# Editing a minibinder against E. coli PqiC

The target is the Escherichia coli intermembrane transport lipoprotein PqiC: CSSGEINKNYYQLPVVQSGTQSTASQGNRLLWVEQVTVPDYLAGNGVVYQTSDVKYVIANNNLWASPLDQQLRNTLVANLSTQLPGWVVASQPLGSAQDTLNVTVTEFNGRYDGKVIVSGEWLLNHQGQLIKRPFRLEGVQTQDGYDEMVKVLAGVWSQEAASIAQEIKRLP

The starting design is a 63-residue minibinder: SPSEEEIEEIEEMAYELYEEGFSLEEIYEKLVEKFFKDSDDENLLFYIGKLVREYFEEEEEKQ

In silico complex, binder last:
């Protein structure tokens, strides 16, 4: 038990628009965002803060309102949907002609030096062609606190979604 | 939030470690271990971070 009554904060990632927004999700191009996975240290409820090159604090009082992997997948689908005109992007299977996207996130945290880090790799299966890309992006946290950290993380995650959309747009 | 006395202790230790030549990461880690270890105030992580970074930012400006 805690030594007293502690107020807990619960966070959802906002959807942060980072590019041209599509007004319609229509077309014959189908993308199933099959899975976004996180390592065990990100799979718990606590928001993660890096305190050294090798140590983390997993918060007890600043929590994800739902599992982080689900939030990452849902926000990725939302961001890709707005950035890919002519595509239908979903978190469930769409049919036999669909492309599939799988993302492995390895870092998603604030850091003692005032930065936030989003890293991992994604794997796209485009009609049998496999495309794999690593990513490591940084954001700057200019205001203290978990509230600001979550907002910056969401912005950086949206930047990664935009990068994925750019790669997808280049496909024949 | 930390008391004024706790803030003064953190600032004194941060200054001493900085003067001894420890790096930003080393100072941060030592302060977190001493002051955050048994704390329920998770905002202390940010306060300590801001304090330590200020020492190194002032050093850069004076060069």
């Amino acid at each position: 038990c805690s030594s007293g009554e502690i107020n807990k904060n619960y966070y959802q990632l906002p959807v942060v628009q980072s590019g041209t927004q599509s007004t319609a999700s229509q077309g014959n191009r189908l993308l199933w965002v099959e899975q976004v996975t996180v390592p065990d240290y990100l799979a718990g409820n606590g928001v993660v803060y890096q305190t050294s090159d090798v140590k983390y604090v997993i918060a007890n009082n600043n929590l994800w309102a739902s599992p982080l992997d689900q939030q990452l997948r849902n926000t990725l689908v939302a961001n890709l949907s707005t950035q890919l005109p002519g595509w239908v992007v979903a978190s469930q299977p769409l049919g036999s002609a669909q492309d599939t996207l799988n993302v492995t996130v390895t870092e998603f945290n604030g850091r003692y030096d005032g930065k936030v880090i989003v890293s991992g790799e994604w794997l796209l299966n485009h009609q049998g062609q496999l495309i794999k890309r690593p990513f490591r992006l940084e954001g700057v946290q200019t205001q203290d606190g978990y509230d600001e950290m979550v907002k910056v993380l969401a912005g950086v995650w949206s930047q990664e979604a935009a990068s994925i959309a750019q790669e997808i747009k280049r496909l024949p | 939030s930390p008391s004024e006395e706790e803030i003064e202790e953190i600032e004194e230790m941060a200054y001493e470690l900085y003067e001894e030549g420890f790096s930003l990461e080393e100072i941060y880690e030592k302060l977190v271990e001493k002051f955050f270890k048994d704390s329920d105030d998770e905002n202390l992580l940010f306060y300590i971070g801001k304090l330590v970074r200020e020492y190194f930012e002032e050093e850069e400006e004076k060069q």

The site on PqiC combines strand residues (Tyr49, Thr51, Ser52, Lys55, Val57), loops around Asn60, Tyr112 and Asp144, and the helical residues Tyr146 and Met149. The binder meets it with helices 2 and 3 and their connecting loop. Nothing here comes from experiment: structures and binding effects are all computed.

Each trial edits the parent sequence, meaning the best design so far.

## Trial 1: Y28H, F36S, F46Y, G49V

Binder Tyr28 touches target Thr51 and Tyr112, while binder Phe36 covers target Val57. Binder Phe46 sits among target Tyr49, Gln141 and Asp144 to Tyr146, and binder Gly49 grazes target Tyr112.

Predicted binding is far weaker, so the parent sequence stays. No reliable pose emerges. Lost hydrophobic contact or crowding could be responsible, but the edits cannot be separated.

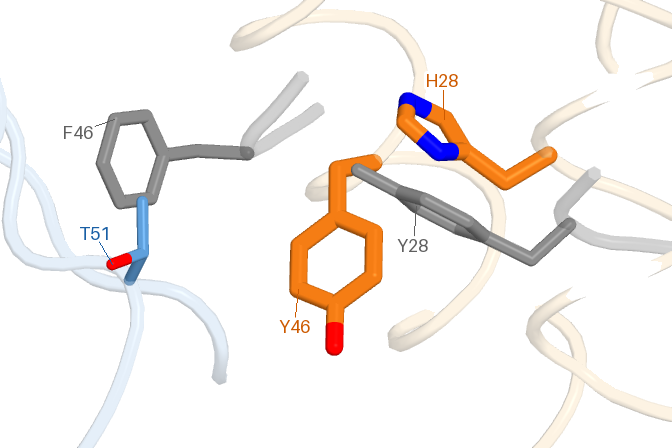
F46Y and Y28H with target Thr51, the old binder overlaid on the new pose (old side chains gray, new ones orange, target residues blue). In every panel, a dashed line is a polar contact in that particular model; the text counts only contacts that most of the models share.

## Trial 2: E42S, N43W, F46A

Besides Phe46, this changes the binder's loop residue Glu42, which hydrogen-bonds to the backbone of target Asn60, Asn61 and Asn62. Binder Asn43 only brushes target Gly145 and Tyr146.

The design ranks far lower and is dropped. Its placement is uncertain, plausibly because serine cannot reach glutamate's partners and alanine leaves the ring's space empty.

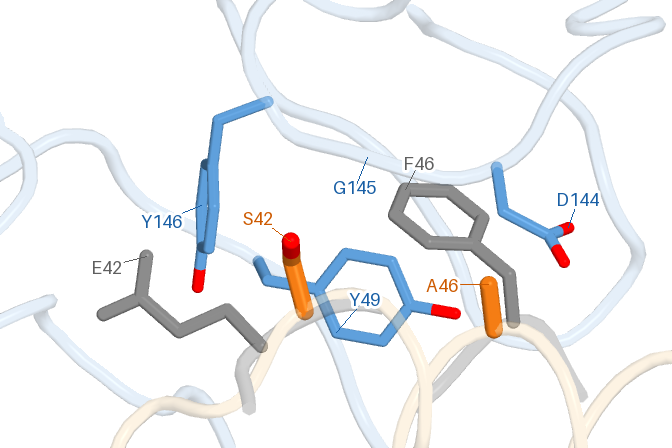
E42S and F46A in overlay, with target Tyr49, Asp144 and Tyr146.

## Trial 3: E11K, E29A, E61A

Binder Glu29, on helix 2, rests against target Ser52. The other two glutamates lack steady contacts.

Predicted binding is essentially unchanged, and the parent sequence stays. Binder Ala29 only skims target Thr51 and Ser52, while binder Glu25 gains a hydrogen bond to target Tyr112. Glu29 seems dispensable here.

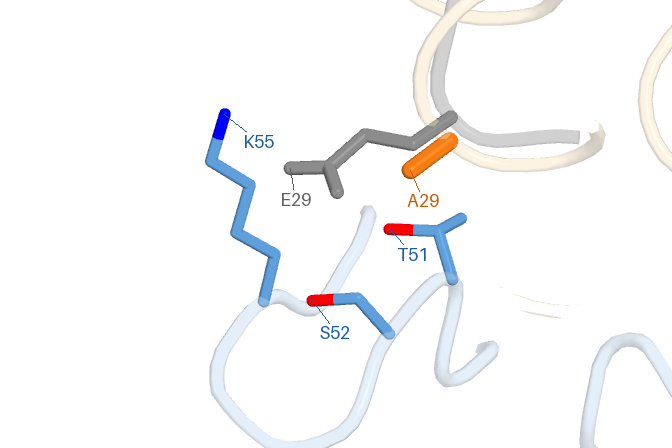
E29A with target Thr51, Ser52 and Lys55.

## Trial 4: L45P, F46I, E57A

On binder helix 3, Leu45 touches target Tyr49 and Val57, and Phe46 lies by target Tyr49 and Tyr146. Binder Glu57 has no steady partner.

Predicted binding is improved, and this becomes the parent sequence. Binder Pro45 keeps target Tyr49, Ile46 reaches target Met149, and Asn43 hydrogen-bonds to target Asp144 and Gly145, although some helix 2 contacts disappear. Proline is often tolerated in a helix's first turn and may steady this one, but no edit is isolated.

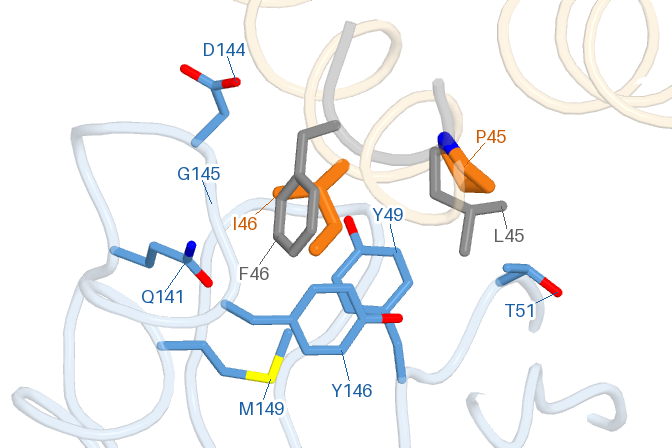
F46I and L45P with target Tyr49, Tyr146 and Met149.

## Trial 5: D40Q, G49A, K50R, E60D

In the binder, Asp40 touches target Ile6, Gly49 grazes target Tyr112, Lys50 brushes target Thr142 to Asp144, and Glu60 makes no steady contact.

The design ranks about level and is not kept. Binder Gln40 retains target Ile6, Ala49 meets target Tyr112, and Arg50 forms a salt bridge with target Asp144. Binder Asn43 loses that same aspartate, which may offset the gains.

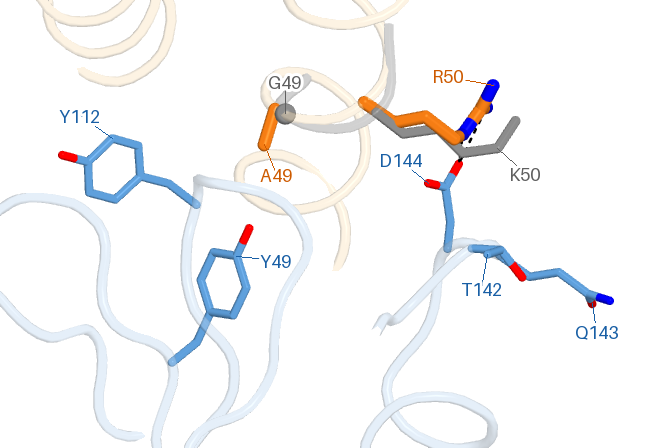
K50R and G49A with target Tyr112 and Asp144.

## Trial 6: D40G, I46P, K50R

Binder Asp40 and Lys50 start as in trial 5, and Ile46 contacts target Tyr49, Asp144, Tyr146 and Met149.

This variant is predicted to bind far more weakly and is discarded. Binder Arg50 pairs with target Asp144, but Gly40 loses target Ile6 and Phe36 loses target Val57. A flexible loop glycine and a second consecutive proline may disturb the binder's local shape.

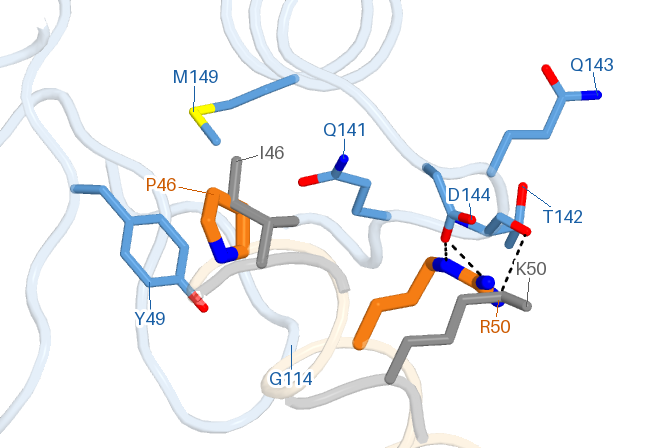
I46P and K50R with target Tyr49, Asp144 and Met149.

## Trial 7: E33V, G49A, K50R

The binder's lightly engaged Gly49 and Lys50 now change alongside Glu33, a helix 2 residue without steady target contact.

Predicted binding is reduced, and the parent sequence stays. Binder Ala49 and Arg50 repeat their trial 5 contacts, while Glu25 loses target Tyr112 and Asn43 loses target Asp144. Val33 gains nothing, and valine's poor helix propensity might explain the difference.

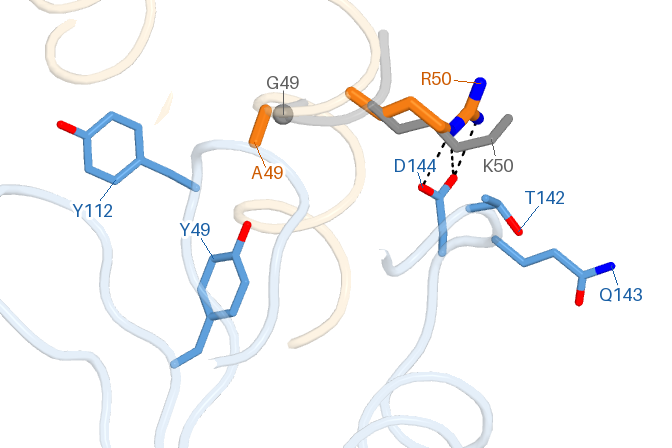
K50R and G49A with target Tyr112 and Thr142 to Asp144.

## Trial 8: E4P, Y47V, G49A

Binder Tyr47 and Gly49 lightly touch target Asp144 and Tyr112, respectively. Binder Glu4, on helix 1, has no steady partner.

The result ranks lower and is set aside. Both light contacts become firmer, but binder Phe36 loses target Val57, Glu42 loses target Tyr146, and Asn43 loses its hydrogen bond to target Asp144. Those losses may together outweigh the local gains.

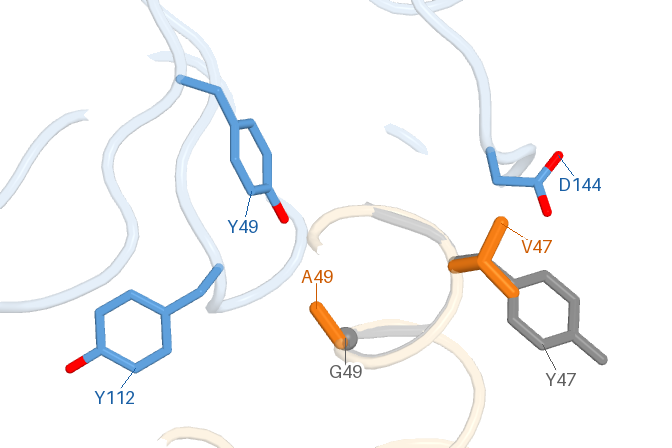
G49A and Y47V with target Tyr49, Tyr112 and Asp144.

## Trial 9: E9R, Y28V, Y47V, K50R

Binder Tyr28 leans on target Thr51 and Tyr112, while Tyr47 and Lys50 skim the target's Asp144 loop. Binder Glu9 lacks steady contact.

Predicted binding is stronger, and all four edits enter the parent sequence. Binder Val47 touches target Asp144, and Arg50 forms a salt bridge with it as Asn43 lets go. Binder Val28 keeps target Tyr112, Leu24 regains it, and Glu25 regains target Ser52 and Asp53. The smaller residue at 28 may let helix 2 settle closer, though its effect is not isolated.

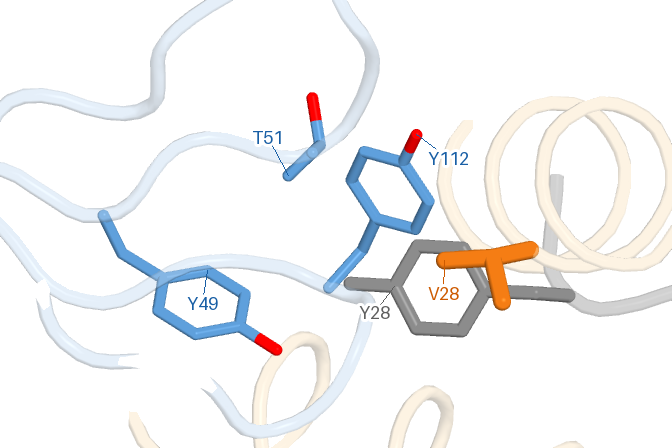
Y28V with target Tyr49, Thr51 and Tyr112.

## Trial 10: E29T, K34D, G49A, E59F

Binder Glu29 now has a salt bridge to target Lys55, and Gly49 grazes target Tyr49 and Tyr112. Binder Lys34 and Glu59 have no steady partners.

Predicted binding holds roughly steady, so nothing carries forward. The salt bridge disappears, and binder Ala49 gains target Tyr112 while binder Leu24 and Val28 lose it, suggesting an even trade.

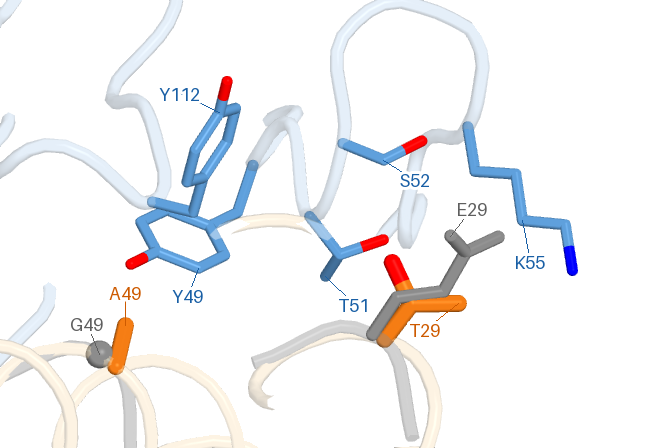
E29T and G49A with target Ser52, Lys55 and Tyr112.

## Trial 11: E25T, V32H, N43K, I46W

Binder Glu25 hydrogen-bonds to the backbone of target Asp53, and Val32 touches target Thr51. Binder Asn43 skims target Tyr146, which Ile46 contacts more fully.

The design ranks far lower and is dropped, with no dependable pose to inspect. Tryptophan may be too bulky at 46, and threonine too short at 25.

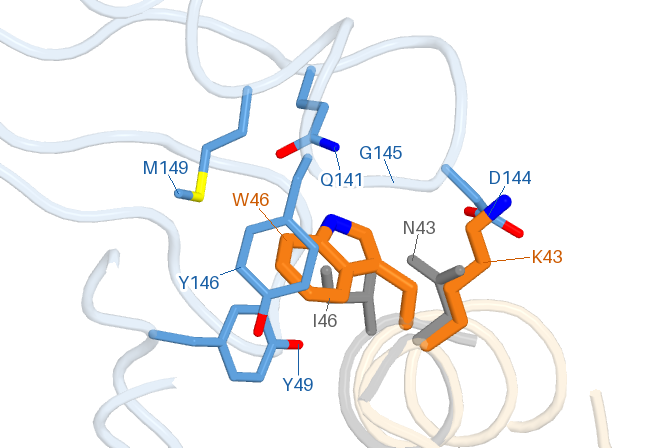
I46W and N43K with target Tyr49, Tyr146 and Met149.

## Trial 12: E29L, E42F, N43Q

Binder Glu29 pairs with target Lys55, Glu42 bonds to target Asn60 to Asn62, and Asn43 brushes target Gly145 and Tyr146.

Predicted binding is sharply reduced, and the parent sequence stays. The complex is not reliably modelled. Since earlier changes at binder position 29 are tolerated, the likelier cause is Phe42, whose ring cannot replace glutamate's hydrogen bonds.

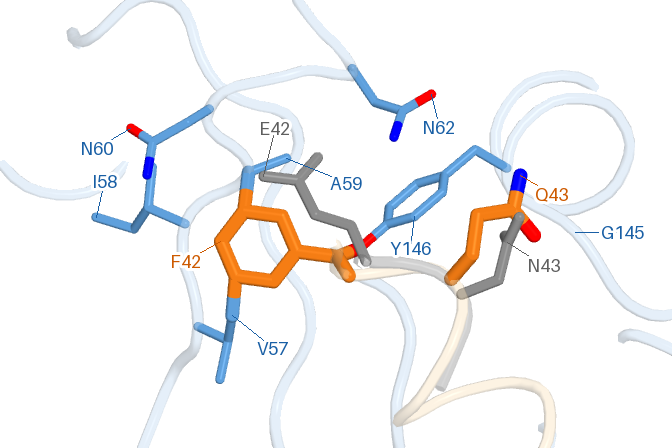
E42F and N43Q with target Asn60, Asn62 and Tyr146.

## Trial 13: E25W, E42V, G49I, R53S

Binder Glu25, Glu42 and Arg53 all hydrogen-bond to target backbone, the last at Tyr112. Binder Gly49 lies beside that tyrosine.

Predicted binding is much weaker, and the edits are discarded. No trustworthy pose remains, plausibly because polar anchors across the interface disappear together.

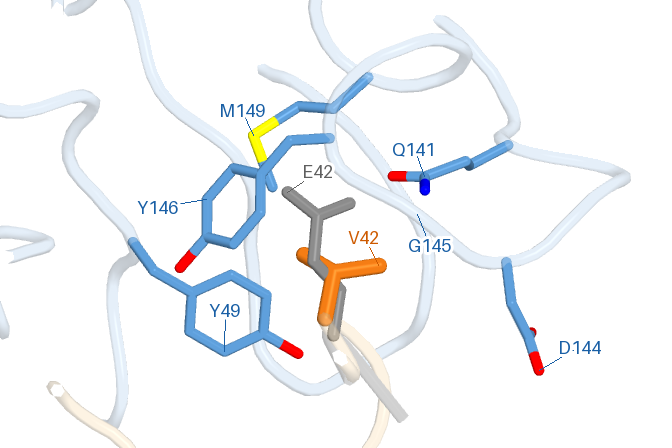
E42V in overlay, with target Tyr49, Asp144 and Tyr146.

## Trial 14: D38P, F56I, K62A

Binder Asp38 lies in the loop, and Phe56 and Lys62 on helix 3. None steadily touches the target.

The variant ranks about the same and is not adopted. The replacements also lack steady contacts, which probably explains the indifference, although binder Leu24 picks up target Asp113.

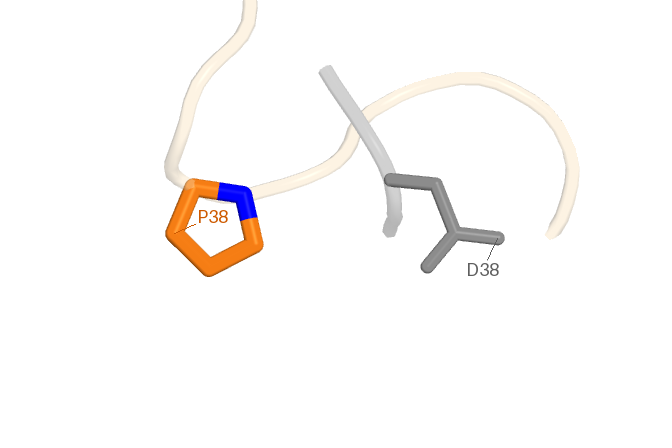
D38P in overlay, with no target residue close enough to draw.

## Trial 15: L24E, E25Y, V47R

Binder Leu24 touches target Tyr112, Glu25 bonds to the backbone of target Asp53, and Val47 meets target Asp144.

The design is predicted to bind far more weakly, so the parent sequence stays. Binder Arg47 gains a salt bridge to target Asp144, but Glu24 disengages, Tyr25 lacks the hydrogen bond, and Val28 and Val32 lose their contacts. Loosening helix 2 apparently costs more than the charge pair returns.

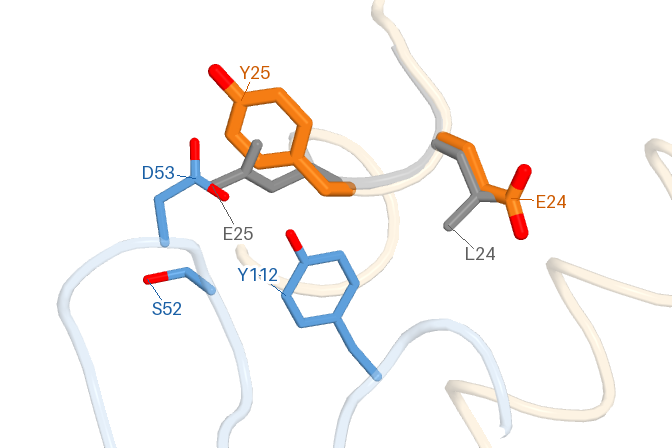
E25Y and L24E with target Ser52, Asp53 and Tyr112.

## Trial 16: I46F, G49A

Binder Ile46 sits among target Tyr49, Asp144, Tyr146 and Met149, while Gly49 grazes target Tyr49 and Tyr112.

The pair is predicted to bind more tightly and joins the parent sequence. Binder Phe46 keeps isoleucine's partners and adds target Gln141 and Gly145. Binder Ala49 engages target Tyr112 as Val28 slips from it. No earlier combination containing G49A ranks higher, so the ring's fuller fit may matter, but neither edit is tested alone.

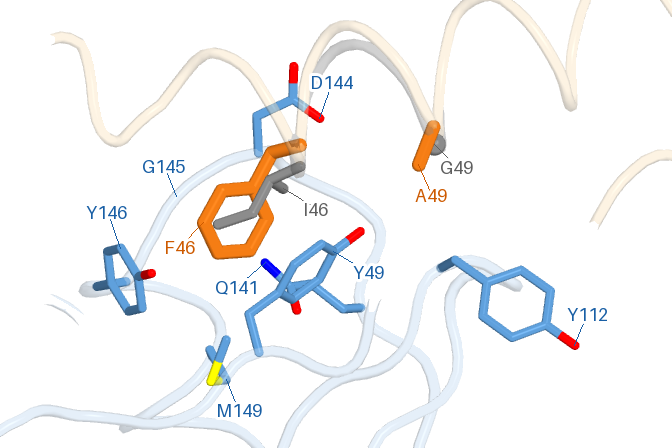
I46F and G49A with target Tyr49, Tyr112, Tyr146 and Met149.

## Trial 17: V28S, F36Y

Binder Val28 now only skims target Thr51 and Tyr112, and Phe36 covers target Val57.

Predicted binding is about unchanged, and the parent sequence stays. Binder Ser28 touches target Tyr112 and Tyr36 retains target Val57, suggesting that either ring serves at 36.

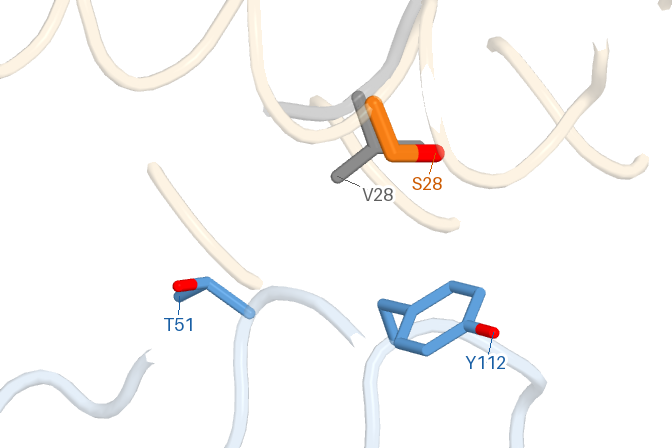
V28S with target Thr51 and Tyr112.

## The final design and what PqiC wants

The best design comes from trial 16: SPSEEEIERIEEMAYELYEEGFSLEEIVEKLVEKFFKDSDDENLPFVIARLVREYFAEEEEKQ

It carries E9R, Y28V, L45P, Y47V, G49A, K50R and E57A, ranks far higher than the start, and has a confidently predicted interface.

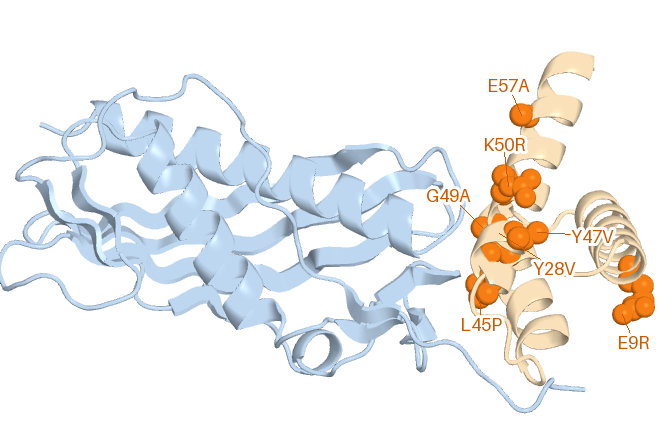
The final complex, with the target pale blue, the binder pale orange, and side chains that differ from the start as orange spheres.

On binder helix 3, the predictions favor Pro45 against target Tyr49, followed by a hydrophobic residue at 46 that reaches target Tyr146 and Met149, with phenylalanine in the best combination. They also favor a design with small Ala49 beside target Tyr112, positive Arg50 at target Asp144, and Arg53 bonding to target backbone. Ala49 and Arg50 appear in lower-ranked designs too, so their contacts guarantee nothing.

In the binder's loop and helix 2, the predictions favor keeping Glu42 and Glu25 for hydrogen bonds to target backbone, with hydrophobic Leu24, Val32 and Phe36 covering target Tyr112, Thr51 and Val57. Binder positions 28 and 29 look more permissive.

The changes to avoid in the binder are replacing Glu25 or Glu42, charging position 24, putting valine or isoleucine at 49, and using alanine, proline, tyrosine or tryptophan at 46. Each appears only in designs with far weaker predicted binding, though always alongside other edits.